The target was a carrier domain-containing protein from Actinomycetes: MTELTLTELTDILRECAGEDEALTDYEGDVGEAELESLGYDSLALMEAASRVKREYGVELSDGGLAEIRTLHQFVTAVNEHLASAAAGRAG

The starting antibody Fv, numbered sequentially along each chain, was: VH: EVQLEESGPELVRPGTSVKISCKASGYSLTYLYLGWVKQRPGHGFEWIGDISLYDGYTTNNEKFRGKAILTADTSSSTAYMQLSSLTSEDSAVYFCARKSFIIAGLDYWGQGTSVTVSS VL: DIVLTQAAFSNPVTLGASASISCRSSKSLLNIFGVNLLYWYLQKPGQSPQLLIYQASNRASGAPDRFSGSGSGTDFTLRISRVEAEDVGVYYCAQSDQGLLTFGGGTKLEIK

In silico complex, binder last:
């Protein structure tokens, strides 16, 4: 079972948003920063979710995307889906 | 699945504090979010907040600012809620429940902890 | 704040009949992705709440197939076909708009 890390997510977001100085300039735990404060809107989240689907095989629902406010929550949502898929297969 | 076991009933005096717990067990606990919900007879359910068992990140209902403090011990997969300055209005059953980002809501619930604040 | 309104009691139903429980929201629960963030819970006597329906119409794992949810925006309905004795309890709607949860007052299902 492959786990998404915060670093991997920030790499994906950097690629989705192009050059984004807010993430690079953030002081503190970037995982706790509000996505909107980092300059990521719902379109950026949808693009990142599309990249995650391609790379990790996880499809985040629109209901799940609506609950995500921070990078930490994004990582948590992806890994919840990965764990759920593993539980179904490992049985 | 995920199983949630809450601490036992509490009978406490007004003006004191109480700390109750919710221990998670089962499959894949690393990225678990736990929510806390208050149920009083005749008043329905009130959401208090959520906490991550990975790093303690919280989302809190402003109504409970200064009343409820959420913490976690990630090594034991246990969330805690401390209620302070207790009054009779804090007498309730307090549930913990898993917040799932798949459904964007609470799916698995603990058995509840009864807190009774004696007058 | 979003207010969810439910009648406190359903009409008593005969075993095997159908029942409907309504929930009305003070604000649309349809999010920008077109998903209704409304949930249905059953609390049986002496038990913890059990999730039945998530996001208005999806049946939760473990919920019997006689439970179904419908509605959108501000008006939602839980339908129970072929009511059984084990369905007795209080049914709550809940919403999670912006991660902030609120609950309806609950509707008690009674069997005559």
């Amino acid at each position: 079972m492959t786990e998404l890390t915060l670093t991997e997510l920030t790499d994906i977001l950097r690629e989705c948003a192009g050059e984004d100085e807010a993430l690079t300039d953030y002081e503190g735990d970037v995982g706790e920063a509000e996505l909107e404060s980092l300059g990521y809107d719902s379109l950026a989240l949808m693009e990142a979710a599309s990249r995650v689907k391609r790379e990790y095989g996880v499809e985040l629902s629109d209901g799940g995307l609506a609950e995500i406010r921070t990078l930490h929550q994004f990582v948590t949502a992806v890994n919840e889906h990965l764990a759920s898929a593993a539980a179904g297969r490992a049985g | 699945e995920v199983q949630l076991e809450e601490s036992g009933p509490e009978l406490v005096r007004p003006g004191t504090s109480v700390k109750i717990s919710c221990k998670a067990s089962g499959y894949s606990l690393t990225y678990l979010y736990l929510g806390w919900v208050k149920q009083r007879p005749g008043h329905g359910f009130e959401w208090i907040g959520d906490i991550s068992l990975y790093d303690g990140y919280t989302t809190n209902n402003e109504k409970f600012r200064g009343k409820a403090i959420l913490t976690a011990d990630t090594s034991s997969s246990t969330a805690y809620m401390q209620l302070s300055s207790l009054t009779s209005e804090d007498s309730a059953v307090y549930f913990c429940a898993r917040k799932s980002f798949i459904i964007a809501g609470l799916d698995y619930w603990g058995q509840g902890t009864s807190v009774t604040v004696s007058s | 704040d979003i207010v969810l309104t439910q009648a406190a009691f359903s009409n008593p139903v005969t075993l095997g009949a159908s029942a409907s429980i309504s929930c009305r929201s003070s604000k649309s629960l349809l999010n920008i992705f077109g998903v209704n963030l409304l949930y249905w819970y059953l609390q049986k006597p002496g038990q913890s709440p059990q999730l039945l329906i998530y996001q208005a119409s999806n049946r939760a794992s473990g919920a019997p197939d006689r439970f179904s949810g419908s509605g959108s925006g501000t008006d939602f309905t839980l339908r129970i076909s072929r009511v059984e004795a084990e369905d007795v309890g209080v049914y709550y709607c809940a919403q999670s708009d912006q991660g902030l949860l609120t609950f309806g007052g609950g509707t008690k299902l009674e069997i005559k």

All structures and binding changes here were computed predictions, not measurements.

## Step 1: Heavy-chain 55

Threonine went in place of heavy-chain Asp55, which hydrogen-bonded to target His72 and lay near the like-charged target Glu32. The swap left predicted affinity about unchanged, so the starting design remained the template, the best so far. Threonine hydrogen-bonded to Glu32, but heavy-chain Tyr31 and Tyr33 lost hydrogen bonds, perhaps cancelling the gain.

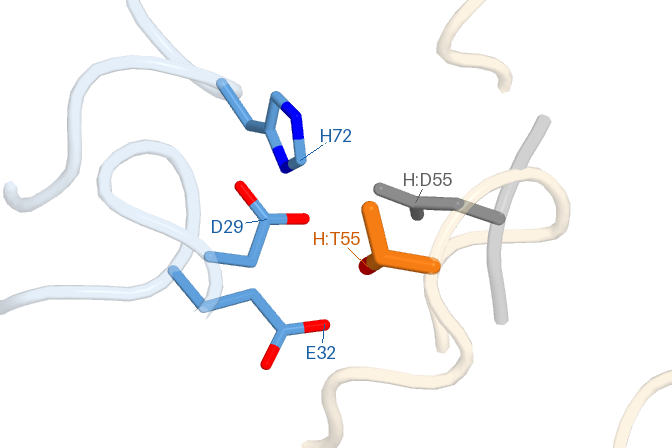
Threonine (orange) in place of heavy-chain Asp55 (gray), with target Asp29, Glu32 and His72 (blue). The close-ups each come from a single predicted structure, whose polar contacts are dashed; the text follows the consensus of the predictions, so the two can differ.

## Step 2: Heavy-chain 101

Glycine went in place of heavy-chain Phe101, which rested against target Glu67, Gln73, Thr76 and Ala77. The prediction was unfavorable. No reliable pose emerged; removing the ring probably left a gap and loosened CDR-H3.

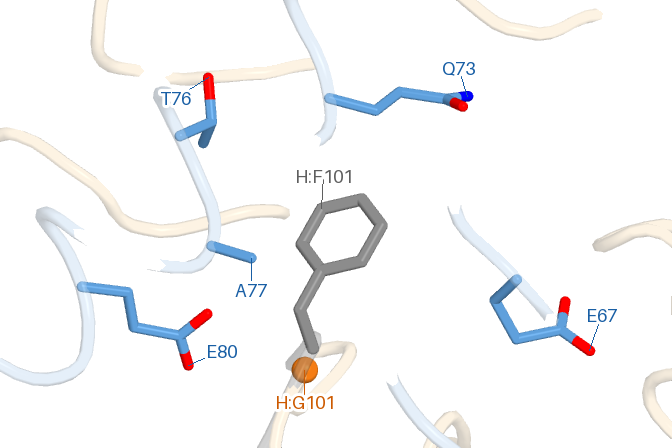
Glycine in place of heavy-chain Phe101, with target Gln73, Thr76 and Ala77.

## Step 3: Heavy-chain 28

Valine went in place of heavy-chain Ser28, which grazed target Ala83. Binding was expected to be neither stronger nor weaker. Valine found no lasting contact, suggesting a peripheral position.

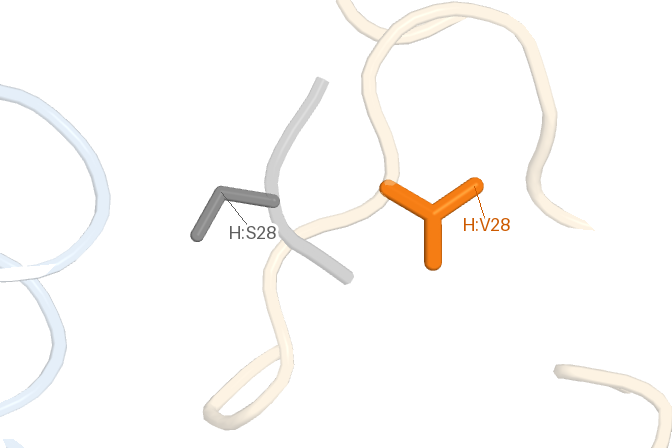
Valine in place of heavy-chain Ser28, with the old binder overlaid on the new pose.

## Step 4: Position 33 of both chains

Glutamate went in place of heavy-chain Tyr33, which touched target His72 and Thr76, and asparagine in place of light-chain Phe33, which covered target Met46, Asp62, Leu65 and Ala66. Together they lowered predicted affinity. The complex could not be modelled confidently, and losing either ring could have been responsible.

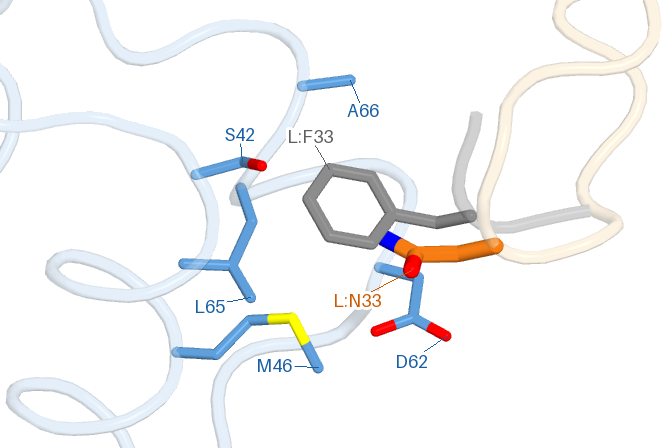
Asparagine in place of light-chain Phe33, overlaid on the earlier pose, with target Met46 and Leu65.

## Step 5: Heavy-chain 57

Phenylalanine went in place of heavy-chain Tyr57, which leaned on target Glu32. The computed effect was negligible. The new ring met target Glu32 and His72, so the hydroxyl seemed dispensable in this template.

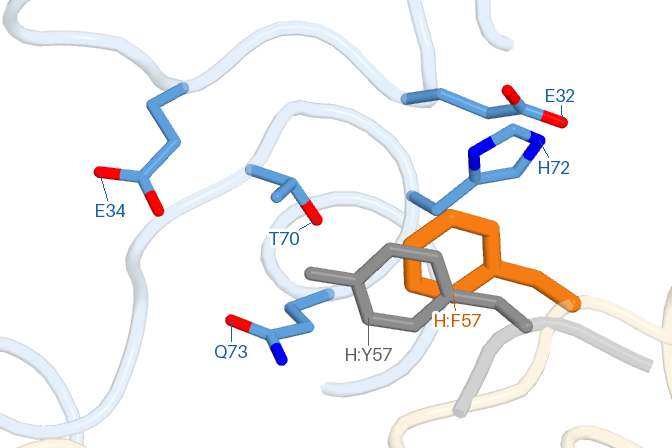
Phenylalanine in place of heavy-chain Tyr57, with target Glu32 and His72.

## Step 6: Light-chain 33

Isoleucine went in place of light-chain Phe33, the CDR-L1 ring over target Met46, Leu65 and Ala66. Binding was predicted to weaken, and no dependable pose was found. Hydrophobicity alone seemed insufficient: this largely nonpolar patch may need an aromatic ring's reach and flat face.

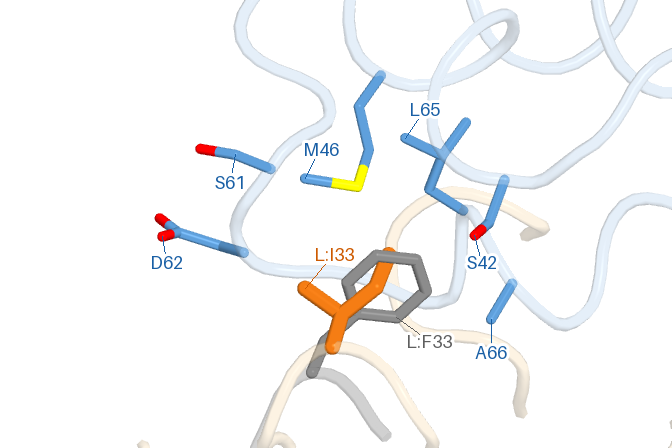
Isoleucine in place of light-chain Phe33, with target Met46, Leu65 and Ala66.

## Step 7: Heavy-chain 52 and 101

The heavy chain took threonine in place of Ser52, which brushed target His72, and proline in place of Phe101, whose backbone hydrogen-bonded to target Glu80. The pair reduced modelled affinity and left the pose uncertain. Proline lacks both an aromatic ring and a backbone NH, making it the likelier cause, though it was not tried alone.

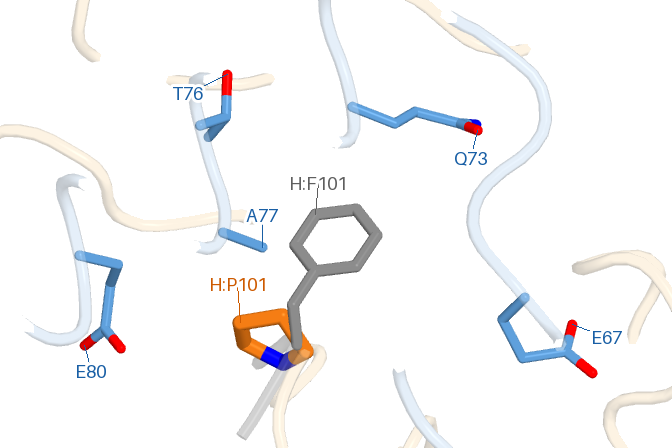
Proline in place of heavy-chain Phe101, with target Thr76, Ala77 and Glu80.

## Step 8: Heavy-chain 102 and 104

Valine went in place of heavy-chain Ile102, which touched target Glu80 and His81, and phenylalanine in place of heavy-chain Ala104, which touched target Glu67. The prediction showed essentially no effect. Valine kept isoleucine's partners, and phenylalanine added target Gly64 and Ile68. Contacts lost elsewhere, including in CDR-L1, may have offset this.

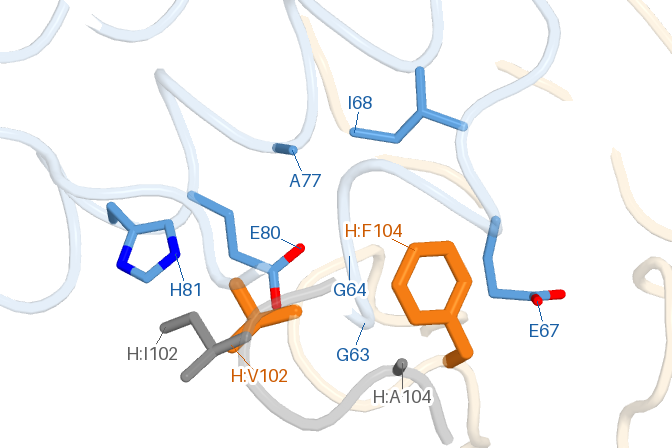
Valine and phenylalanine in place of heavy-chain Ile102 and Ala104, with target Glu67, Ile68, Glu80 and His81.

## Step 9: Heavy-chain 52, light-chain 33

Asparagine went in place of heavy-chain Ser52, at the edge of target His72, and tyrosine in place of light-chain Phe33, on the target's Met46 patch. Expected binding stayed about the same. Asparagine made only glancing contact, while tyrosine kept phenylalanine's partners, supporting an aromatic preference there.

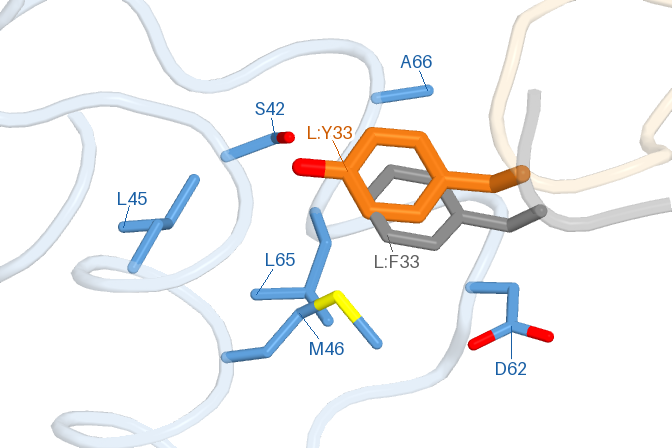
Tyrosine in place of light-chain Phe33, with target Met46, Asp62, Leu65 and Ala66.

## Step 10: Heavy-chain 101, light-chain 98

Tyrosine went in place of heavy-chain Phe101, between target Glu67 and the Gln73 helix, and arginine in place of light-chain Gln98, whose backbone hydrogen-bonded to target Arg69. These swaps raised predicted affinity, and both entered the template.

Tyrosine preserved most of the ring's contacts. Arginine lay against target Arg69 and added a backbone hydrogen bond to target Glu67. Positive charge may also suit this acidic target, but neither swap could be credited alone.

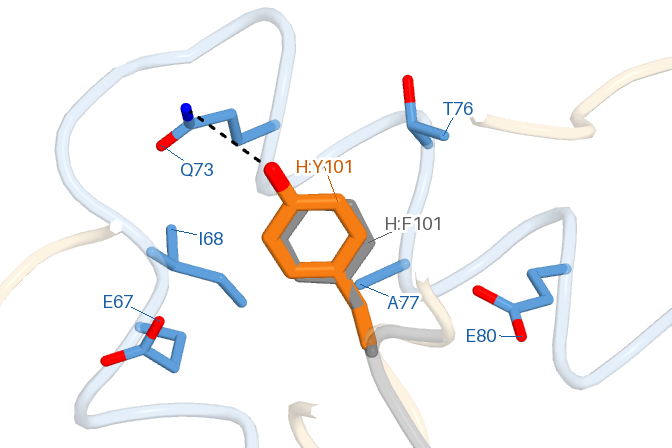
Tyrosine in place of heavy-chain Phe101, with target Glu67, Gln73 and Ala77.

## Step 11: Heavy-chain 55

Tyrosine went in place of heavy-chain Asp55, a hydrogen-bond partner of target His72. The computed effect was favorable, and the swap was kept. Tyrosine only skimmed His72, but heavy-chain Tyr57 now reached target Asp29 and Gly31. Since threonine had removed the same charge without benefit, the larger side chain perhaps helped by repositioning CDR-H2.

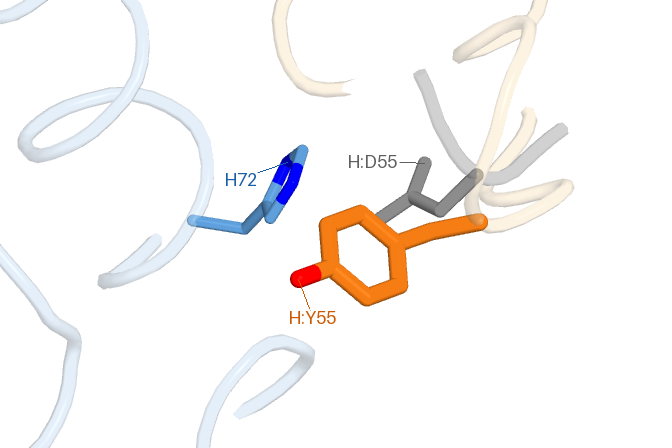
Tyrosine in place of heavy-chain Asp55, with target His72.

## Step 12: Heavy-chain 57, light-chain 99

Serine went in place of heavy-chain Tyr57, which touched target Asp29, Gly31, Glu32 and His72, and glutamate in place of light-chain Gly99, whose backbone hydrogen-bonded to target Glu67. Predicted binding grew neither stronger nor weaker, and the template stood. Serine hydrogen-bonded to His72, while glutamate met target Arg69 but approached target Glu34. Repulsion there may have balanced any gains.

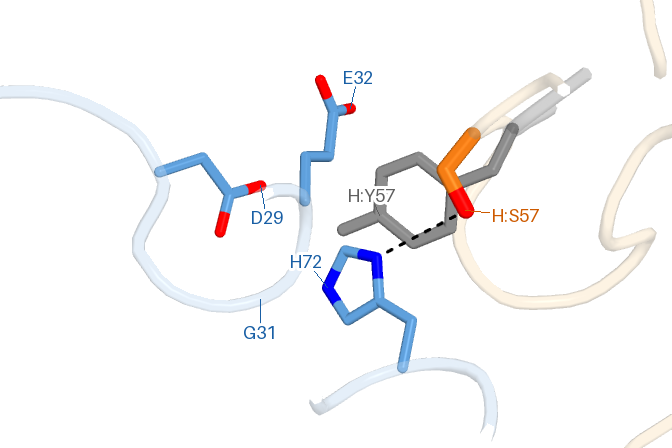
Serine in place of heavy-chain Tyr57, with target Asp29, Glu32 and His72.

## Step 13: Heavy-chain 102, light-chain 32

Serine went in place of heavy-chain Ile102, which contacted target Ser61, Glu80 and His81, and alanine in place of light-chain Ile32, which touched target Ser42. The pair sharply lowered predicted affinity. Serine hydrogen-bonded to Glu80, but alanine held no steady contact, and heavy-chain Lys99 lost its salt bridge to target Glu67. Nonpolar bulk at one or both sites probably helped seat the loops.

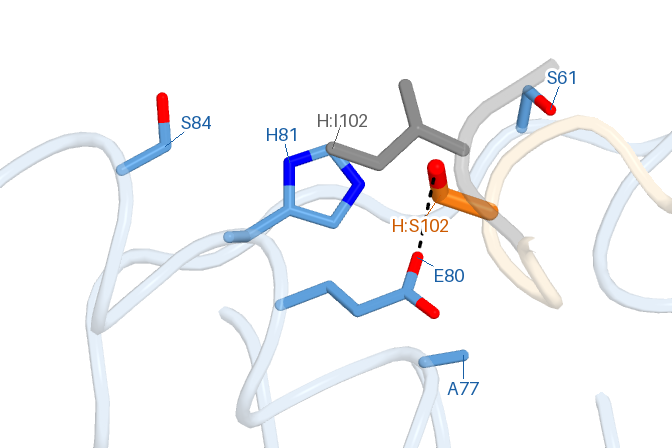
Serine in place of heavy-chain Ile102, with target Ser61, Glu80 and His81.

## Step 14: Heavy-chain 28 and 55

The heavy chain took asparagine in place of Ser28, which had no stable partner, and leucine in place of Tyr55, which skimmed target His72. Little effect was predicted, and neither was kept. Asparagine grazed target Ala83 and leucine settled against His72, suggesting that another bulky, uncharged residue could serve at 55.

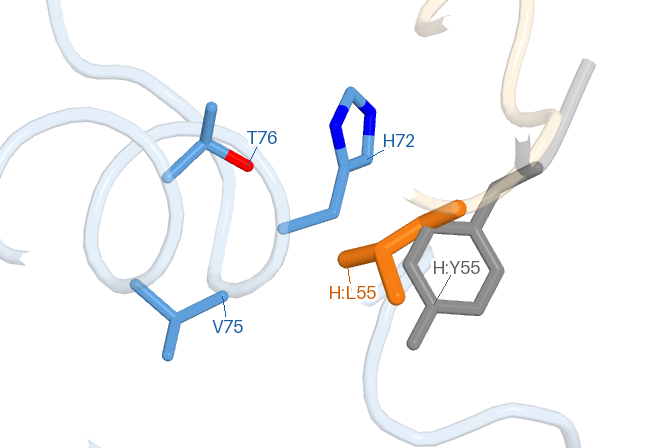
Leucine in place of heavy-chain Tyr55, with target His72, Val75 and Thr76.

## Step 15: Heavy-chain 57

Aspartate went in place of heavy-chain Tyr57, which hydrogen-bonded to target Asp29 and touched target Gly31, Glu32 and His72. Binding was predicted to strengthen, and the swap joined the template. Aspartate stayed against Glu32 and hydrogen-bonded to His72, which may favor a carboxylate partner. Serine had made the same contacts, however, so these did not fully explain the gain.

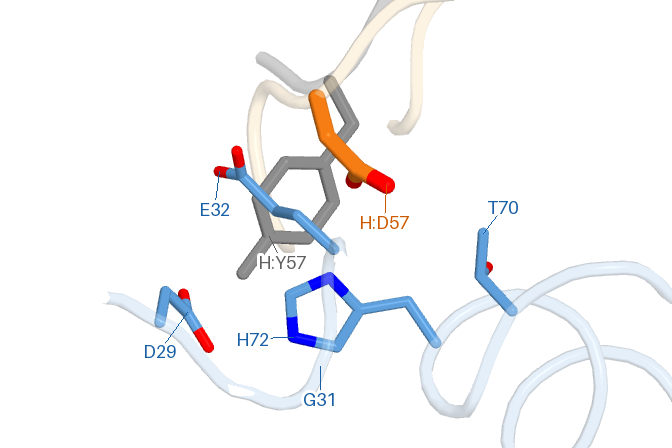
Aspartate in place of heavy-chain Tyr57, with target Glu32 and His72.

## Step 16: Heavy-chain 55 and 100

The heavy chain took arginine in place of Tyr55, now resting on target His72, and tyrosine in place of Ser100, which hydrogen-bonded to target Glu80. The prediction was strongly unfavorable, with no trustworthy pose. Tyrosine may have crowded CDR-H3, or arginine may have suited His72 poorly; the two could not be separated.

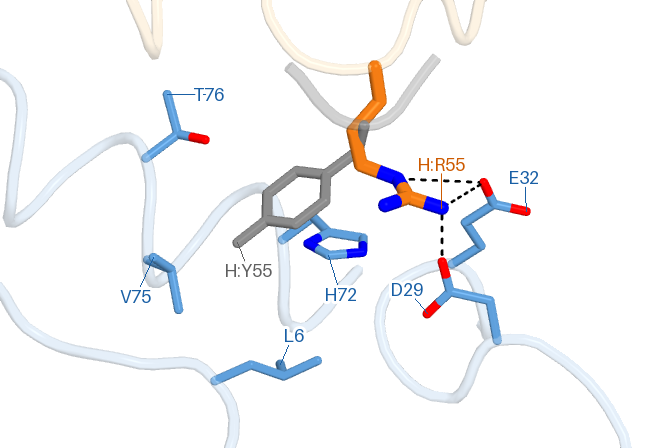
Arginine in place of heavy-chain Tyr55, with target Glu32, His72 and Val75.

## What the target favored

The best design carried heavy-chain Tyr55, Asp57 and Tyr101 with light-chain Arg98, and was predicted to bind far better than the start: VH: EVQLEESGPELVRPGTSVKISCKASGYSLTYLYLGWVKQRPGHGFEWIGDISLYYGDTTNNEKFRGKAILTADTSSSTAYMQLSSLTSEDSAVYFCARKSYIIAGLDYWGQGTSVTVSS VL: DIVLTQAAFSNPVTLGASASISCRSSKSLLNIFGVNLLYWYLQKPGQSPQLLIYQASNRASGAPDRFSGSGSGTDFTLRISRVEAEDVGVYYCAQSDRGLLTFGGGTKLEIK

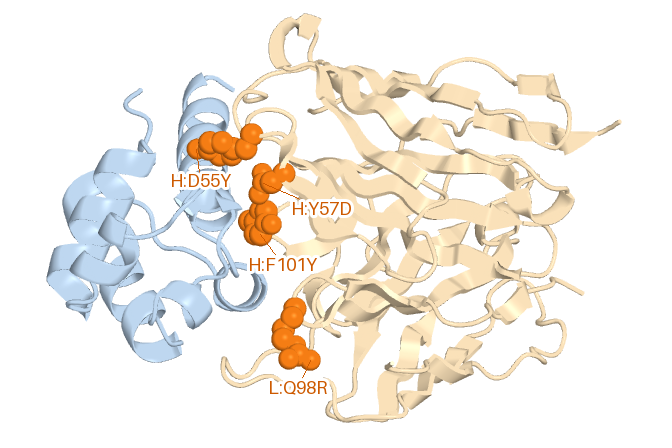
The final complex, with the target pale blue, the binder pale orange and the changed side chains as orange spheres.

The predictions favored aromatic rings at heavy-chain 101, against the target's Gln73 to Ala77 stretch, and at light-chain 33, over target Met46, Leu65 and Ala66. Around these, heavy-chain Arg98 and Lys99 formed salt bridges with target Glu80 and Glu67, respectively. Near target His72, the preference was for a bulky, uncharged residue at heavy-chain 55 and aspartate at 57. Paired swaps gave less direct support for arginine at light-chain 98, tyrosine at heavy-chain 33, small polar serine at heavy-chain 100, and branched nonpolar residues at heavy-chain 102 and light-chain 32.

The predictions argued against removing the key rings, trimming both of those isoleucines together, or combining arginine at heavy-chain 55 with tyrosine at heavy-chain 100.